Designing a minibinder for an alphaproteobacterial GAF domain-containing protein

Target sequence: MNVPYTKLAGIAIEWGILMSSKINFPIGPDEAKRLRLLQASGFANSLIMPELDALCEDAKTNFDVKFSTISLLTEELQIIKAKAGIDVESTPRDVAFCNYTILTDQNFVVLDATKDARFSNNPLVVGNPHIRFYAGAPLIYVDNIRLGAFCLIDTAPREKFTLGDQAELSEYAERASYLLIKQLRFTA

Starting binder: MSFFEEMDKEYEEFREERRRRKAEAEANGINPDEEDYIITQPFLKNFRKSYYAKLAEELKKQQ

Structure prediction before any mutation:
Amino acid sequence: MNVPYTKLAGIAIEWGILMSSKINFPIGPDEAKRLRLLQASGFANSLIMPELDALCEDAKTNFDVKFSTISLLTEELQIIKAKAGIDVESTPRDVAFCNYTILTDQNFVVLDATKDARFSNNPLVVGNPHIRFYAGAPLIYVDNIRLGAFCLIDTAPREKFTLGDQAELSEYAERASYLLIKQLRFTA
Amino acid sequence: MSFFEEMDKEYEEFREERRRRKAEAEANGINPDEEDYIITQPFLKNFRKSYYAKLAEELKKQQ
């Protein structure tokens, strides 16, 4: 029996998510508003912008990481809106590292996921792609609502992520948010 | 120049200024990472305020 394309694109087979259990993740106080604004924005369903993928490619090179993504969090999915180094369209919401990134306006950094109790048993850590390093900056939208994250991901841990690294990551996230705004239909 | 063209120009000018300031900090024995953080955070906040104001205007027109 042939596996449908959409099922393969969910990464469950390639990233070891077949063993996944329900993973608890924090939900911020404004989640209902966040989901309404994400839906109203149309970003999750908008056309692919080559500029967003190019931004991820630039970040992948600049930070020397294996993967970079622009992720949007719906209620049940992490939508990979743009990417470099990986070919994934979405994951279940519960495995997403950026569940923590959207909780504040600060960057969220995990230098070694195997040493962090929140992630050491995560399917993406114990199985493919064996994530070790994550850094994310929130995609800040209207009313200071955070729709997702600009993410750096690696399969090797990092010793540090400096203030300069954090400033650069915040810049990438801001540029990503700005590009998403520019693609809104209000000019057409 | 359109609003977004002006924003794009402002962003590129910031990137040039950022590079200049980091090099100057390094040359003067100042931690370039700290200088970078100091100039970047205020710029990003103001940049964001500008395009959200524009977005709010556009959304009102669509109601």

All structures and outcomes here are computed, so every change in binding is a prediction rather than a measurement.

What happens if the binder changes F to E at position 4 and Q to M at position 41? F4 lies against target Y178, K182 and F186, while Q41 grazes target A167 and S170. Predicted affinity increases, and this design becomes the template. E4 forms a salt bridge with target R185 and the greasier M41 settles onto A167 and S170; either could explain the gain.

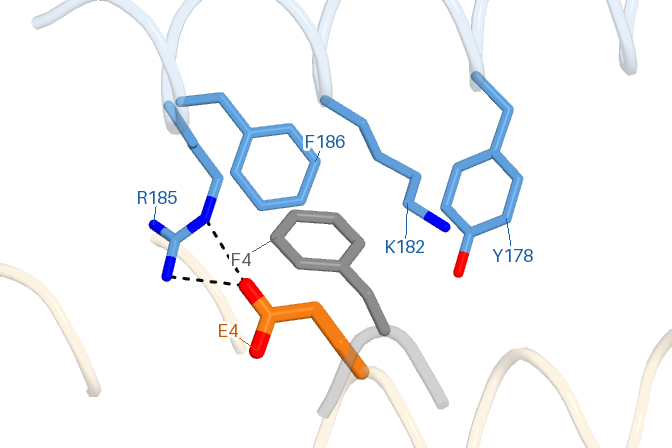
F to E at position 4 near target Y178, K182, R185 and F186, with the old side chain gray, the new orange and target residues blue. Here and below, any dashes link polar atoms that lie close in one sampled model; the text goes by what most predictions agree on, which may be fewer bonds.

How does the template take E to Q at position 4, F to I at 47, R to Q at 48 and Y to V at 52? These residues meet target R185, Y178, I140/E174 and Y141/V142/I181, respectively. Predicted affinity decreases sharply, with no reliable binding arrangement. Removing charges and rings together may cost too much.

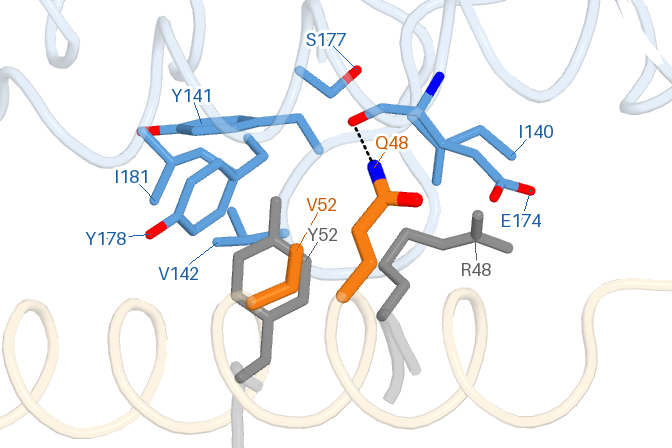
Y to V at position 52 and R to Q at 48, near target I140, Y141, V142 and E174.

What about R to K at position 15 and Y to N at 51? Binder R15 pairs with target E171, and Y51 covers target Y178 and I181. Expected affinity decreases steeply, and the binder's placement is uncertain. Small, polar asparagine may suit that hydrophobic surface poorly.

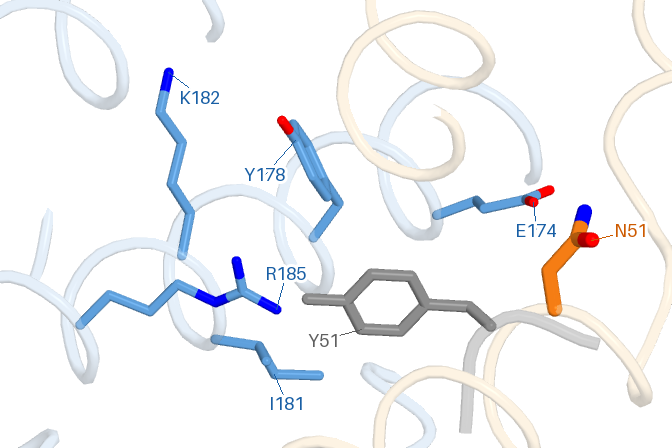
Y to N at position 51, near target Y178 and I181.

And Y to F at position 11 with Y to L at 51? Binder Y11 hydrogen-bonds to target E171 and touches R175; Y51 covers target Y178 and I181. The result is a large decrease in predicted affinity, without a trustworthy structure to assign blame.

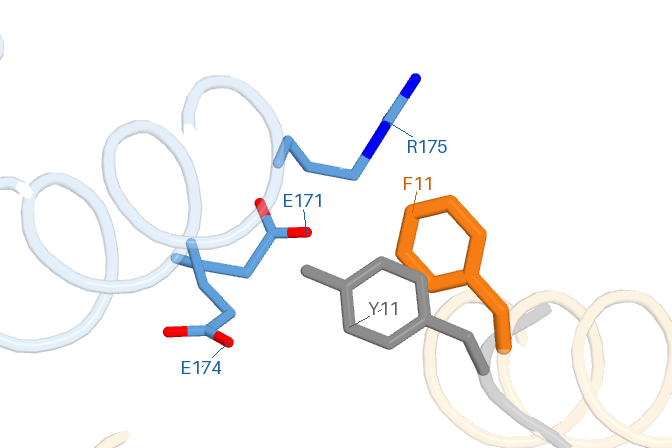
Y to F at position 11, overlaid on the template's pose, near target E171 and R175.

What follows from E to F at position 12, F to H at 14, F to L at 47 and Y to L at 51? Binder E12 and F14 make no lasting contact, while F47 and Y51 both touch target Y178. Predicted affinity increases greatly, making this the template. L51 spans target Y178, I181 and F186, L47 loses contact, and F12 and H14 brush target R175 and E171. Leucine evidently can fit at 51, casting suspicion on the previous trial's mutation at 11.

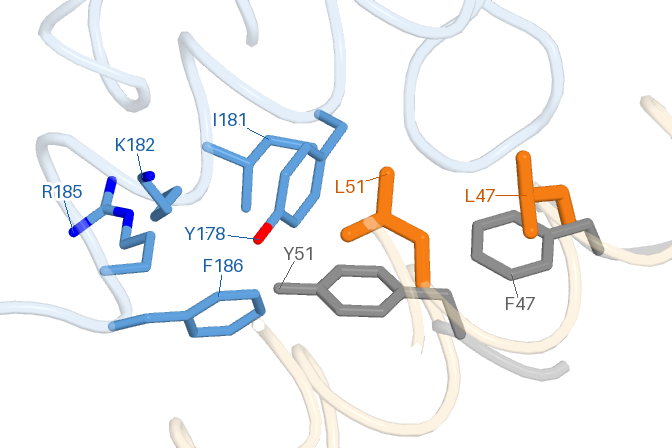
Y to L at position 51 and F to L at 47, near target Y178, I181 and F186.

How do D to N at position 33, L to D at 44, R to M at 48 and L to I at 55 fare? The originals contact target T162, S170/E171/E174, I140/E174 and R185, respectively. Modelled affinity decreases substantially. The binder shifts, and although I55 finds target V142, I181 and F186, D44 loses contact and M48 cannot keep the salt bridge to E174. Aspartate is probably unwelcome beside these glutamates.

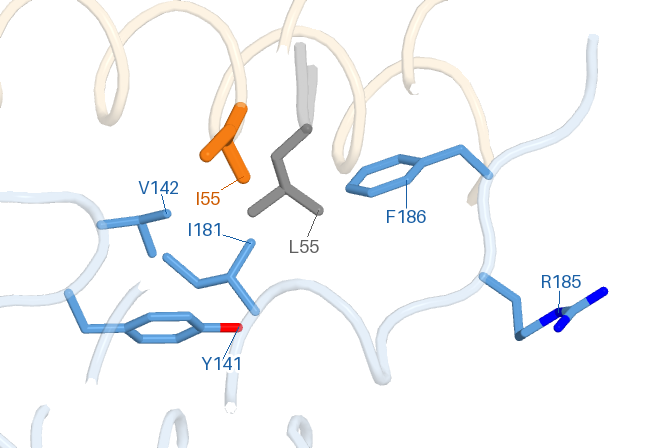
L to I at position 55, near target V142, I181, R185 and F186.

What of R to Y at position 15 and Y to F at 37? Binder R15 now pairs with target D58 and hydrogen-bonds to Y172; Y37 rests on target L163 and A167. Predicted affinity decreases markedly. Y15 makes no lasting contact and F37 keeps only L163, so the lost charge pairing is a plausible cause.

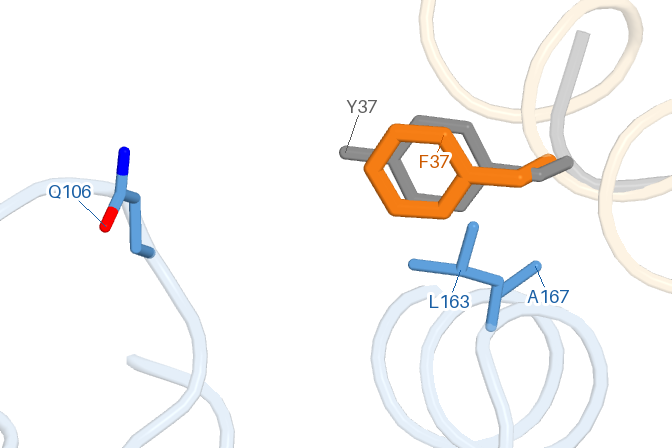
Y to F at position 37, near target Q106, L163 and A167.

What do Y to H at position 11 and K to W at 54 do? Binder Y11 lies across target E171 and R175, and K54 touches target F186. Computed affinity decreases a great deal. W54 keeps F186, but H11 loses E171 and binder R15 releases its partners, suggesting that the smaller ring supports this region less well.

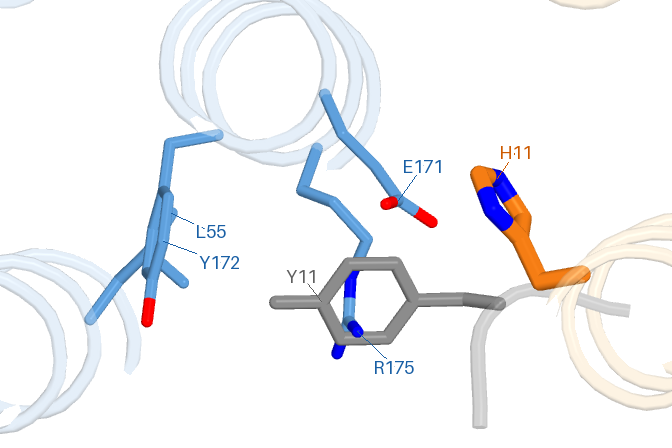
Y to H at position 11, near target E171, Y172 and R175.

What comes of R to D at position 18, D to Y at 33, D to N at 36 and Y to L at 52? Binder R18 pairs with target E171, D33 hydrogen-bonds to T162, D36 skims G164 and A167, and Y52 meets the target's I140–V142 strand. Predicted affinity decreases heavily, and no dependable complex emerges. Reversing a charge beside target E168 and E171 may cause repulsion.

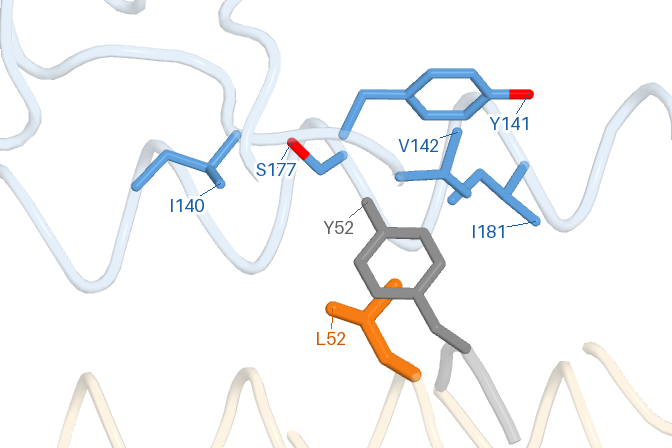
Y to L at position 52, overlaid on the template's pose, near target I140, Y141 and V142.

How about Y to E at position 11, D to N at 33, L to V at 44 and E to L at 58? These touch target E171/R175, T162, S170/E171/E174 and F186, respectively. Expected affinity decreases sharply, with the docking left in doubt. Trading the ring at 11 for an acid near E171 is one possible cause.

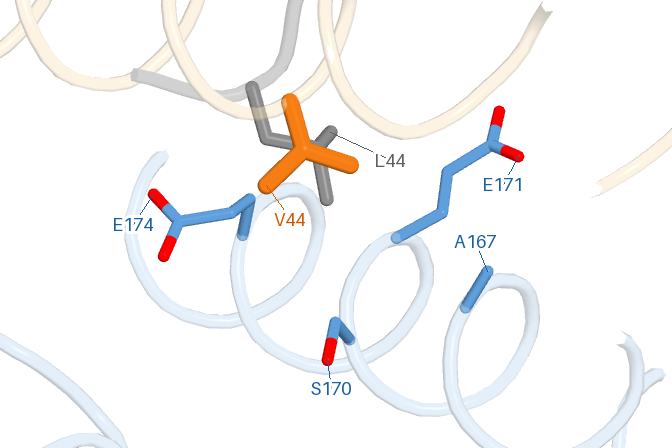
L to V at position 44, near target S170, E171 and E174.

What results from Y to F at position 11, H to F at 14, R to K at 15 and Y to L at 52? Binder Y11 and, lightly, H14 touch target E171; R15 holds target D58, and Y52 meets the strand. Predicted affinity decreases greatly, again without a credible pose. The mutations at 11, 15 and 52 each appeared in earlier losses, though never alone.

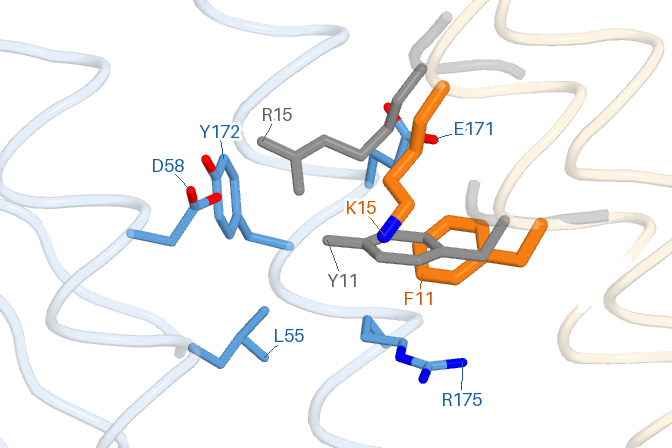
Y to F at position 11 and R to K at 15, overlaid on the template's pose, near target D58, E171 and Y172.

And D to S at position 8, R to L at 15, Y to L at 37 and E to K at 58? Binder D8 and R15 form salt bridges with target R175 and D58, while Y37 touches target L163 and E58 touches F186. A steep decrease in predicted affinity follows, with no convincing placement. The missing charge pairs may be responsible.

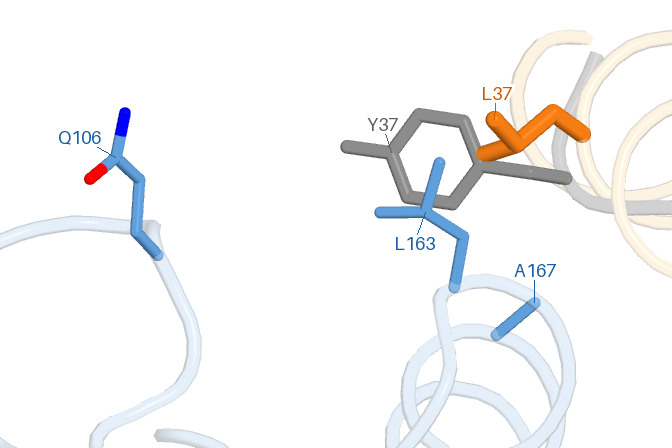
Y to L at position 37, near target L163 and A167.

What is the effect of F to T at position 12 and K to R at 54? Binder F12 grazes target R175, and K54 touches target F186. Modelled affinity decreases considerably. R54 keeps its contact, but T12 has none and binder D8 loses R175, so the ring may help position that arginine.

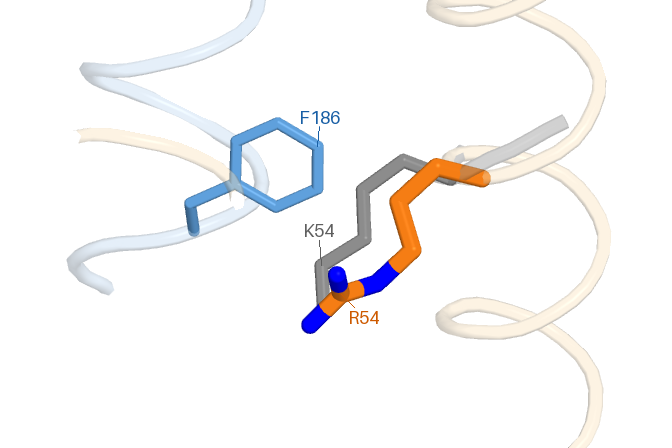
K to R at position 54, beside target F186.

How do Y to S at position 37 and E to W at 58 compare? Binder Y37 covers target L163 and A167, and E58 touches target F186. Predicted affinity decreases by a wide margin. W58 adds target L184 and S37 retains L163; the contacts do not readily explain so large a loss.

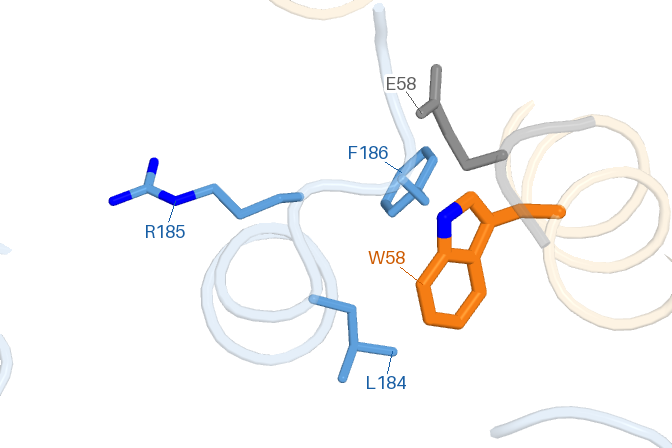
E to W at position 58, near target L184 and F186.

What about M to Y at position 7 and Y to F at 52? Binder M7 touches target Y178, while Y52 hydrogen-bonds to the target I140 backbone and contacts Y141, V142 and I181. Predicted affinity increases, and both mutations enter the template. Y7 lies against Y178 and F52 keeps Y141 and V142, suggesting that the hydroxyl at 52 is dispensable.

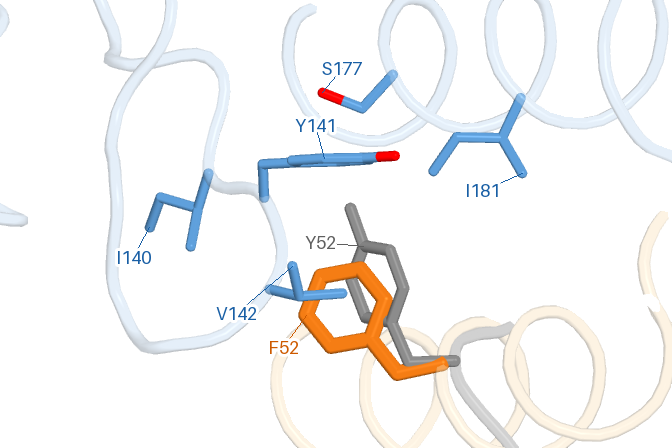
Y to F at position 52, near target I140, Y141 and V142.

What happens with F to Y at position 12, M to Y at 41, L to R at 44 and R to M at 48? The originals meet target R175, A167/S170, S170/E171/E174 and I140/E174, respectively. Computed affinity decreases strongly. R44 gains salt bridges to E171 and E174, but the binder moves and Y11 leaves E171, so the new pairing may come at the expense of fit.

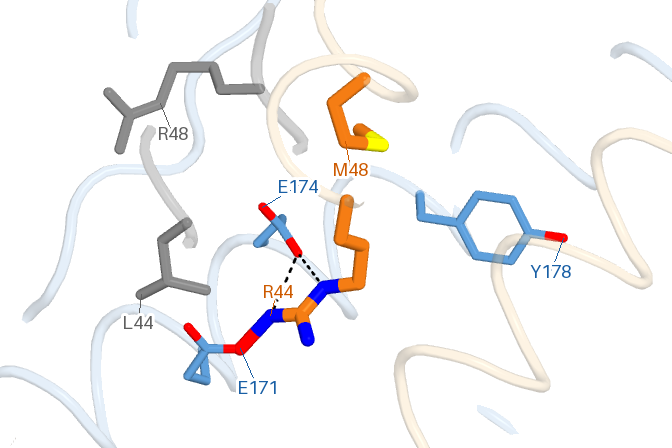
L to R at position 44 and R to M at 48, with the old binder overlaid on the new pose, near target E171, E174 and Y178.

And F to Y at position 12 with L to Y at 44? Binder F12 rests on target R175, and L44 on target S170, E171 and E174. Predicted affinity decreases. Y12 keeps R175 and Y44 hydrogen-bonds to E171, but binder H14 and T40 lose that glutamate, perhaps crowded by the ring.

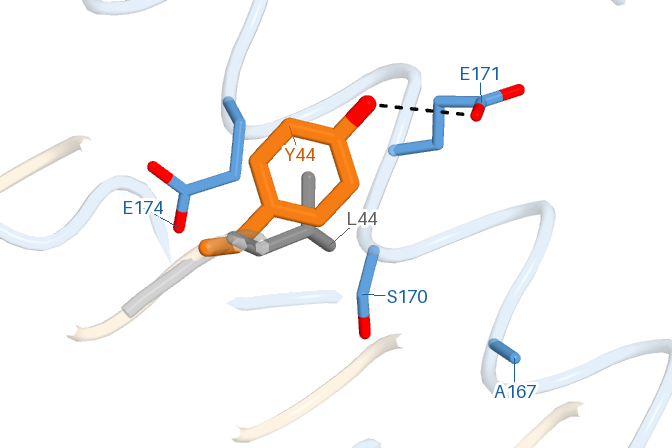
L to Y at position 44, near target S170, E171 and E174.

What do F to L at position 3 and E to P at 4 bring? Both binder residues touch target F186, and E4 also reaches K182. There is a decrease in expected affinity. L3 keeps F186, while P4 exchanges its contacts for a backbone hydrogen bond to target Y178, possibly covering this patch less well.

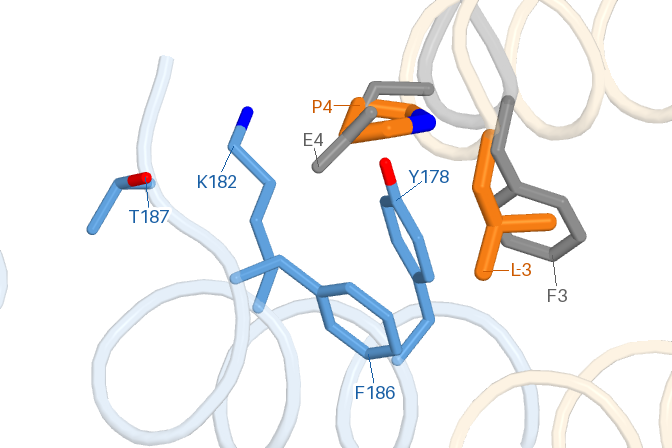
E to P at position 4 and F to L at 3, near target Y178, K182 and F186.

The best design is the template that gained Y7 and F52, with a confidently modelled interface and much higher predicted affinity than the start: MSFEEEYDKEYFEHREERRRRKAEAEANGINPDEEDYIITMPFLKNLRKSLFAKLAEELKKQQ

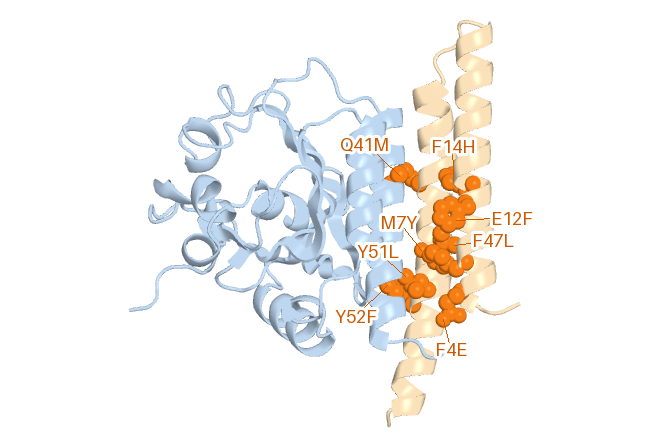
The final complex, with the target pale blue, the binder pale orange and side chains that differ from the start as orange spheres.

What does this target want? Mutations always came in groups, so single-position preferences are inferences. The predictions favor hydrophobic binder residues against target Y178, I181, F186 and the Y141–V142 strand: rings at 3, 7 and 52, and leucines at 51 and 55. Along the target helix from L163 to R175, they favor tyrosines at 11 and 37, phenylalanine at 12, methionine at 41 and leucine at 44. Charges should be complementary, with binder arginines 15, 18 and 48 facing target D58, E168/E171 and E174, and binder D8 facing target R175. The predictions argue against removing those charges, adding acids near the target's glutamates, replacing binder Y11 or L44, or giving up the rings at 12, 37 and 52.